The target is ornithine aminotransferase from a bacterium of the FCB group, and the sequence used here may cover only one domain of the enzyme. The binding site lay mostly on strands, spanning parts of two stretches of the chain, with a few loop residues alongside. It was rich in lysine, arginine and histidine, with some nonpolar surface among them.

Target sequence: MLVIKPGQHGSTFGGYPLACAVSKASLEVIQEENLAQRSFVLGEKFRTALRNIQHPMLKLVRGKGLLNAIVVEPKNGYEAWDICLKLKDKGVLCKPTHRHIIRLAPPLVITEDQLMEVTDIINSVFNEI

The starting binder was a helical minibinder of 71 residues: QNLEELVLKVAKKYAKTEEEAIFLFYEIMYFLDEDYESDEEEYDKLYEKYKDSEELNRAYDKVLDIVMELQ

Structure prediction before any mutation:
């Protein structure tokens, strides 16, 4: 799933060559730990919002962190492919892995606002079918 | 090595039968590996048989948690 637009780079702090090397390594470790915690928290919010979508085609919401999937059943002439096409038209790229599974893996740097916008788009697609 | 061996081993631990373990294996592999290709006819039969099993849905979550932790 590719929704990200702006880059996510921290500010550059001035420093000396040795101090920059030590600070950069420490910052990279902190950023990795923060991203894992963010992924867990954001993923819980994402799946909660998806589970609130009440639609007969939506059977299950699965995932861990920002690696997620929904399981859909064909209904009223629609299937997973049709949902993916409607999402694409609204700027959300995803791929059905099989005829009933749609993987939804937002990038690690997605903001909460972007993520919730994705959930709103997914909800609106289900409201159209 | 590999992810398939790990997933199958863990799925066998949380499934009651070999058939249910194979179903969990396919479900987890489709989730983890976007390029995964199964025997589609076998998978479709297992899916129709087990898709509404809440017990296997709970087992799926346990298997996924373990596999992702060990990766």
């Amino acid at each position: 799933m590719l929704v990200i637009k702006p880059g996510q780079h921290g500010s550059t702090f001035g420093g000396y060559p040795l101090a920059c090397a030590v600070s950069k390594a420490s910052l990279e470790v902190i950023q990795e730990e923060n991203l894992a915690q963010r992924s867990f928290v954001l993923g819980e919010k994402f799946r909660t919002a998806l589970r609130n979508i009440q639609h007969p085609m939506l059977k299950l919401v699965r995932g861990k962190g920002l690696l997620n999937a929904i399981v859909v059943e064909p209904k009223n002439g629609y299937e997973a492919w049709d949902i993916c096409l409607k999402l694409k038209d609204k700027g959300v790229l995803c791929k059905p892995t099989h005829r009933h599974i749609i993987r939804l893996a937002p990038p690690l740097v997605i903001t909460e606002d972007q993520l919730m916008e994705v959930t709103d788009i997914i909800n609106s697609v289900f409201n159209e079918i | 090595q590999n992810l398939e061996e790990l997933v199958l081993k863990v799925a066998k631990k949380y499934a009651k039968t070999e058939e249910e373990a194979i179903f969990l294996f396919y479900e987890i592999m489709y989730f983890l590996d976007e390029d995964y290709e199964s025997d589609e006819e076998e998978y479709d039969k297992l899916y129709e048989k087990y898709k509404d099993s809440e017990e296997l849905n709970r087992a799926y979550d346990k298997v996924l948690d373990i596999v992702m932790e060990l990766q």

It met the target through its second, third and fourth helices and the loops between them. Every structure and every effect on binding described here came from computational prediction, and none was measured. Each step made one replacement in the best design so far.

## Step 1: Tyr43His

Against the target, the Tyr43His variant was predicted to perform on par with the starting design. In the binder's third helix, Tyr43 had rested against target His98 and His100 and hydrogen-bonded to the latter. The smaller histidine reached only His98. Binder Glu27 took up a hydrogen bond and packing with His100 but gave up its salt bridge to target Arg62, which binder Asp61 now paired with. These exchanges may have cancelled out, and the replacement was not kept.

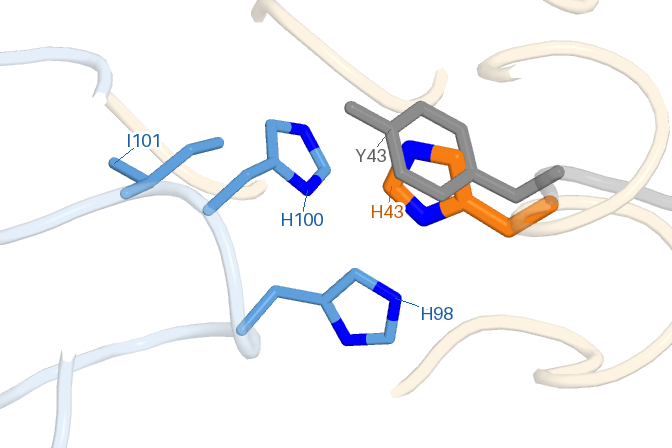
Tyr43His near target His98, His100 and Ile101, with the old side chain in gray, the new one in orange and target residues in blue. Here and below, any dashes link polar atoms that lie close in one sampled model; some don't hold up in repeat predictions, and the text doesn't count them.

## Step 2: Glu34Pro

Glu34Pro left the predicted affinity about where it was. Glu34, in the loop after the binder's second helix, had lain against target Arg103 and formed a salt bridge with it. Proline kept the packing without the charge, while binder Leu64 came into contact with target Gly63. The salt bridge appeared dispensable, but the starting design stayed in place.

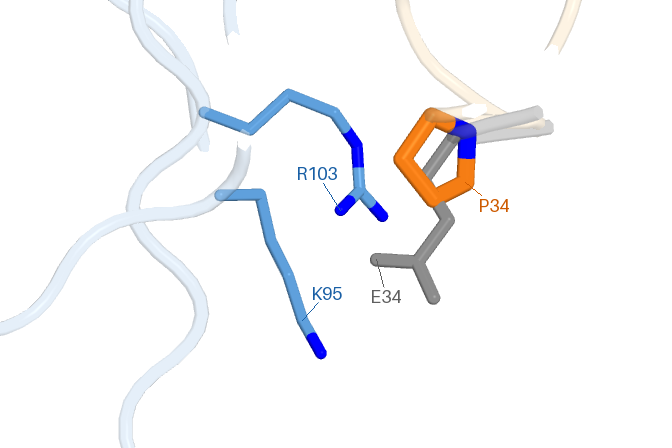
Glu34Pro with target Lys95 and Arg103.

## Step 3: Glu69Ala

Versus the starting design, the Glu69Ala variant was predicted to be an equally good binder. Neither side chain at this position, late in the binder's fourth helix, made lasting contact with the target. Binder Asn57 lost its packing against target Leu60, at no evident cost. The replacement was set aside.

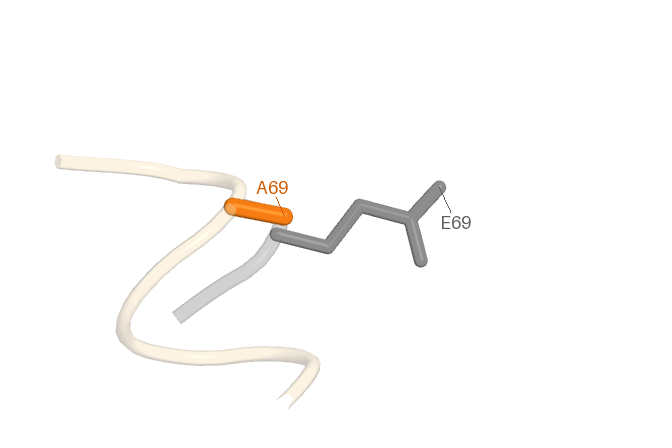
Glu69Ala, with no target residue near enough to be drawn.

## Step 4: Phe31Gln

In the model, the Phe31Gln variant performed about as well as the starting design. Phe31, in the binder's second helix, had covered target Gly63, Leu67, Asn68 and Ala69, with a backbone hydrogen bond to Arg103. Glutamine traded all this for a hydrogen bond to the backbone of Leu67, and binder Leu64 settled against target Gly63. That a polar residue could match it suggested that the aromatic ring was an imperfect fit. Glutamine was not adopted.

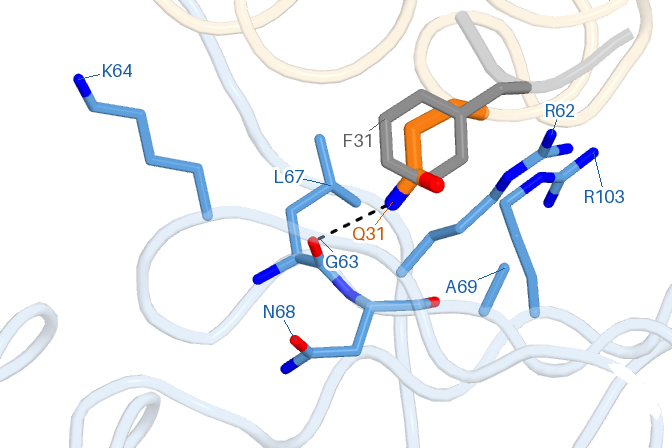
Phe31Gln among target Arg62, Gly63, Lys64, Leu67, Asn68, Ala69 and Arg103.

## Step 5: Phe31Leu

Phe31Leu raised the predicted affinity by a large margin. Leucine preserved the packing against target Leu67, Asn68 and Ala69 and the backbone hydrogen bond to Arg103, giving up only Gly63. Elsewhere, binder Leu64 gained contact with target Gly63 and Lys64, and binder Tyr47 with target Val71. A likely reading is that leucine filled the patch with less bulk than phenylalanine, letting the neighbouring helices sit closer. This became the best design so far.

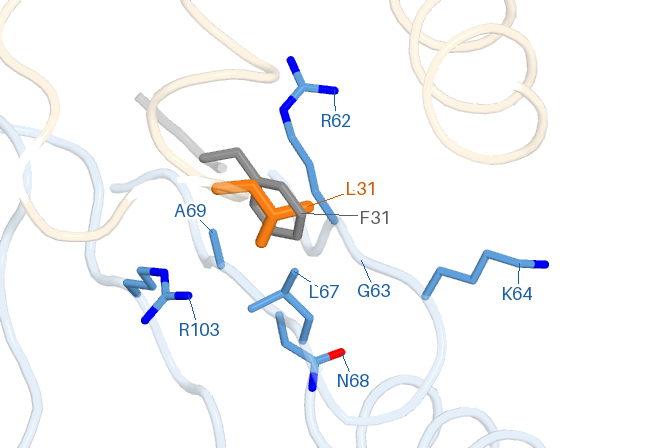
Phe31Leu among target Arg62, Gly63, Lys64, Leu67, Asn68, Ala69 and Arg103.

## Step 6: Tyr43His

Versus the best design so far, which now carried Leu31, the Tyr43His variant was predicted to be the stronger binder. In this background Tyr43 had touched only target His98, whereas histidine lay against both His98 and His100. Binder Glu27 again gained a hydrogen bond and packing with His100, this time without losing a salt bridge, and binder Lys51 reached target Lys59. The contrast with step 1 suggested that the smaller ring paid off only once Leu31 had adjusted the fit. His43 was carried forward.

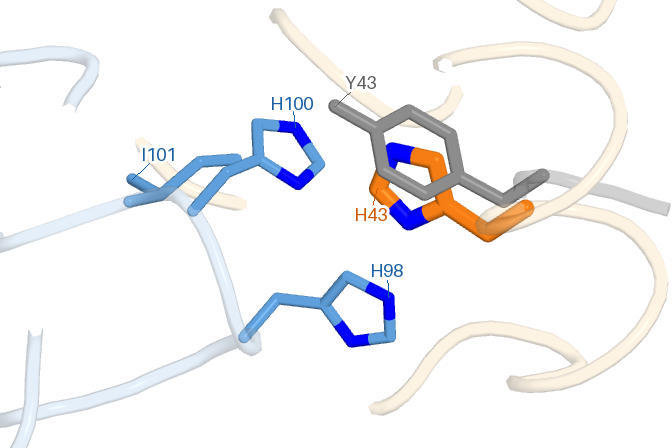
Tyr43His in the Leu31 design, near target His98, His100 and Ile101.

## Step 7: Glu34Ser

The Glu34Ser variant was computed to perform on par with the best design so far. Serine retained the binder loop's backbone hydrogen bond to target Lys95 and its packing against Arg103, losing only the salt bridge to that arginine. As with proline, removing the charge made little difference. Glu34 stayed.

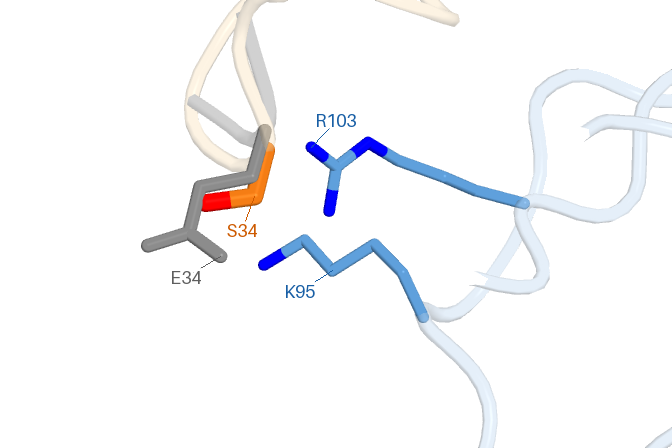
Glu34Ser with target Lys95 and Arg103.

## Step 8: Asn57Asp

Asn57Asp lowered the predicted affinity sharply. Asn57, in the binder's fourth helix, had touched target Leu60 and hydrogen-bonded to Arg62. The variant could not be placed reliably on the target, so its contacts offered no explanation. An acid beside an arginine looks attractive, but aspartate lacks asparagine's hydrogen-bond donor and is costlier to remove from water, either of which might have mattered. Asn57 was retained.

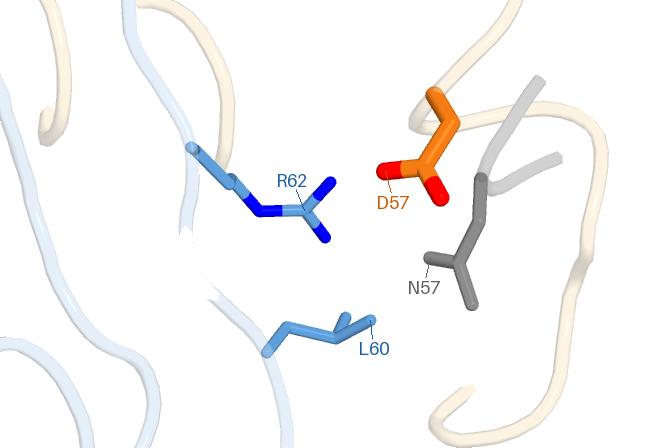
Asn57Asp laid onto the earlier design's pose, with target Leu60 and Arg62.

## Step 9: Leu31Ala

Versus the best design so far, the Leu31Ala variant was predicted to be a far weaker binder. Leucine had been lying against target Gly63, Leu67, Asn68 and Ala69; alanine preserved only the backbone hydrogen bond to Arg103. A methyl group probably left the patch unfilled, with no side-chain hydrogen bond like glutamine's to compensate. Leu31 remained.

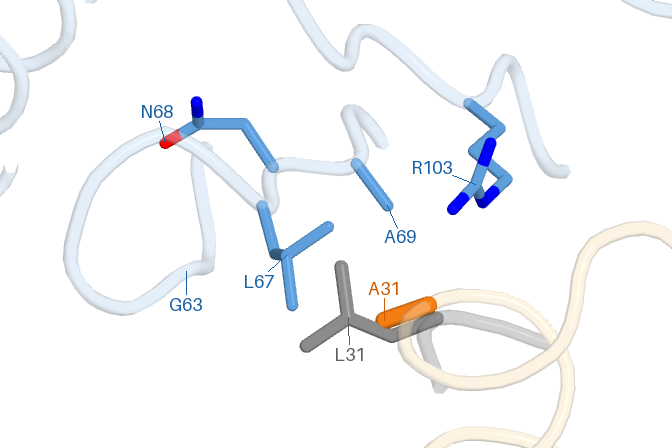
Leu31Ala with target Gly63, Leu67, Asn68, Ala69 and Arg103.

## Step 10: Met68Trp

Against the target, the Met68Trp variant performed much like the best design so far in the prediction. Met68, in the binder's fourth helix, had leaned on target Lys64, and tryptophan extended that contact to Leu67. Meanwhile, binder Glu48 came close to the similarly charged target Glu73. That repulsion may have offset the added packing, or the packing may simply have been worth little. The replacement was not kept.

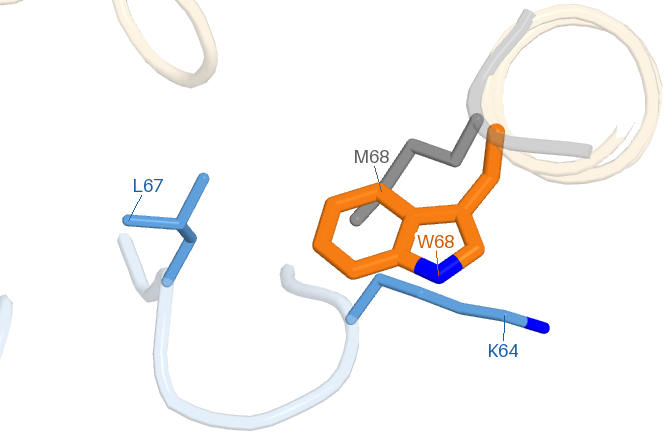
Met68Trp beside target Lys64 and Leu67.

## Step 11: Tyr30Ser

Tyr30Ser raised the predicted affinity. In the binder's second helix, Tyr30 had rested on target Thr97, His98 and Ile101. Serine kept only the packing with Ile101 but gained a backbone hydrogen bond to Thr97. Removing the ring plausibly let the helix approach closely enough to form that bond, which outweighed the lost surface. This variant became the best design so far.

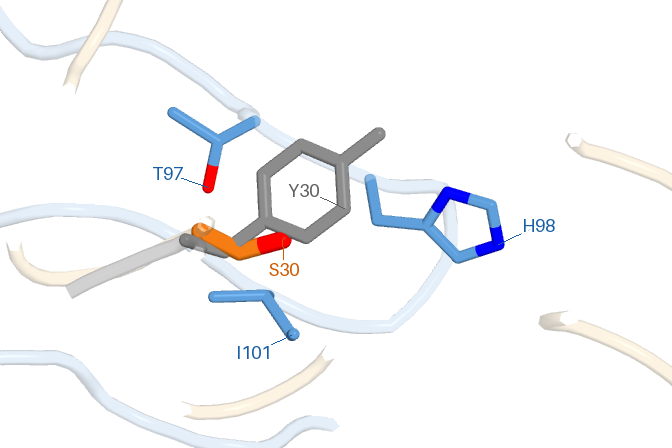
Tyr30Ser facing target Thr97, His98 and Ile101.

## Step 12: Ser30Asn

Versus the best design so far, the Ser30Asn variant was expected to be the weaker binder. Asparagine touched target Thr97 and Ile101 and hydrogen-bonded to Thr97, but the backbone hydrogen bond seen with serine was gone. Binder Asn57 also regained contact with target Leu60. As with tyrosine, a larger side chain may have held the backbone away, and the extra contacts did not make up for it. Ser30 stayed.

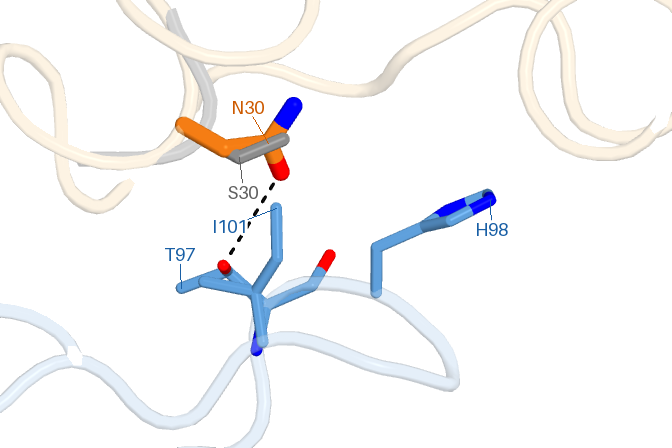
Ser30Asn facing target Thr97, His98 and Ile101.

## Step 13: Ser30Gly

The Ser30Gly variant was modelled as performing on par with the best design so far. Glycine lost the packing against target Ile101 but kept the backbone hydrogen bond to Thr97. Binder Leu31 gained contact with target Arg62, while binder Glu27 lost its salt bridge to that residue and binder Leu64 slipped off target Lys64. The result supported the idea that small size and the backbone bond mattered more than serine's hydroxyl. Glycine was not taken forward.

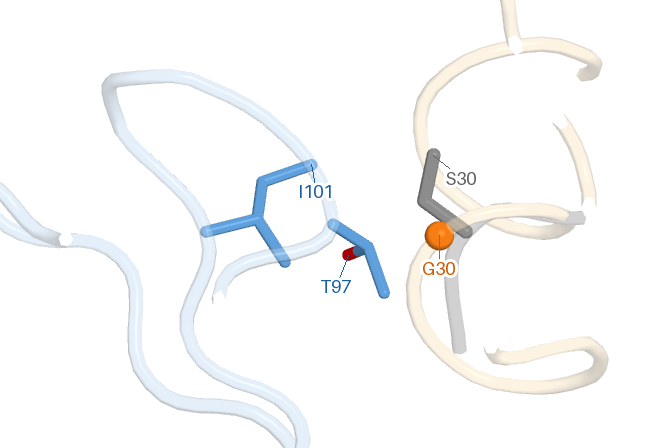
Ser30Gly with target Thr97 and Ile101.

## Step 14: Asn57Asp

Asn57Asp, now made in the Ser30 design, again lowered the predicted affinity greatly. This time aspartate formed a salt bridge with target Arg62 in place of asparagine's hydrogen bond, and binder Glu40 lost its salt bridge to target Arg99. These changes did not readily explain so large a drop. Binder Glu27 already paired with Arg62 in the parent design, so another acid may have brought more crowding of charge than attraction. The replacement was rejected.

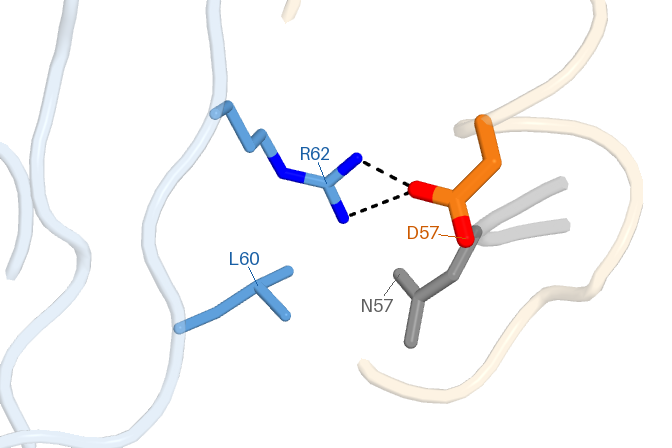
Asn57Asp in the Ser30 design, with target Leu60 and Arg62.

## Step 15: Asp35Gln

Versus the best design so far, the Asp35Gln variant was predicted to bind more weakly. Asp35, in the loop after the binder's second helix, had formed a salt bridge with target Lys95, whereas glutamine found no stable partner. Binder Glu34 gained packing against Lys95, but the bridge from binder Glu40 to target Arg99 disappeared. The charge at position 35 therefore seemed useful, and Asp35 was kept.

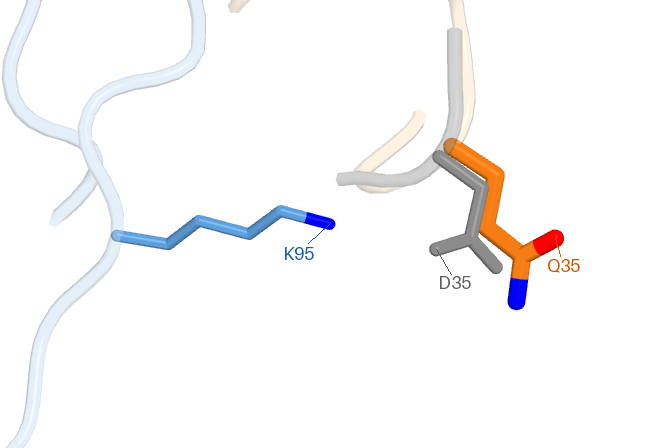
Asp35Gln beside target Lys95.

## Step 16: Asp33Gln

Against the target, the Asp33Gln variant was predicted to perform worse than the best design so far. Asp33, in the same binder loop, had only grazed target Arg103, and glutamine only grazed Thr97 and Arg103. Neighbouring Glu34, however, lost its backbone hydrogen bond to target Lys95 along with its packing and salt bridge with Arg103. Asp33 probably helped shape the loop, as aspartates often do by bonding to nearby backbone, and it was retained.

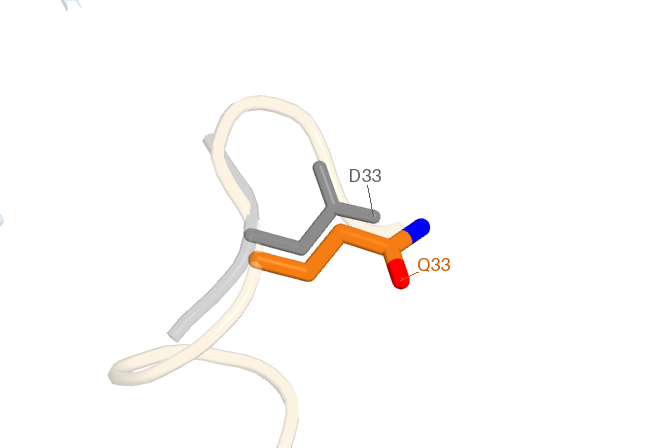
Asp33Gln, with no target residue near enough to be drawn.

## The design and the site

The best design overall was Tyr30Ser/Phe31Leu/Tyr43His. It had a confidently modelled interface and was predicted to bind far better than the starting design.

Final sequence: QNLEELVLKVAKKYAKTEEEAIFLFYEIMSLLDEDYESDEEEHDKLYEKYKDSEELNRAYDKVLDIVMELQ

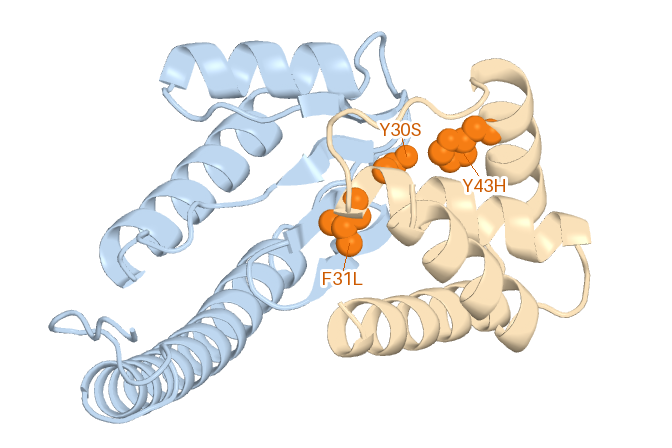
The whole final complex, with the target in pale blue, the binder in pale orange and the side chains that differ from the start as orange spheres.

The predictions favored close fit over bulk. Binder position 31 did best with a medium-sized aliphatic side chain, leucine, against target Leu67, Asn68 and Ala69. Position 30 favored serine or glycine, which allowed a backbone hydrogen bond to target Thr97. With Leu31 present, position 43 favored histidine against target His98 and His100.

Charge helped selectively. The predictions favored aspartate at binder position 35 opposite target Lys95, aspartate at 33 for its apparent support of the loop, and neutral asparagine at 57 beside target Arg62. Positions 34, 68 and 69 tolerated the changes tried. Other binder contacts, including Glu27 with Arg62 and His100, Glu40 and Asp44 with His98 and Arg99, and Tyr47 and Lys51 with Glu73, formed part of the final interface but were never tested by replacement.

The choices the predictions disfavored were alanine at position 31, with phenylalanine and glutamine also short of leucine, larger side chains at 30, glutamine in place of the loop aspartates, and aspartate at 57, however inviting the nearby arginine looked.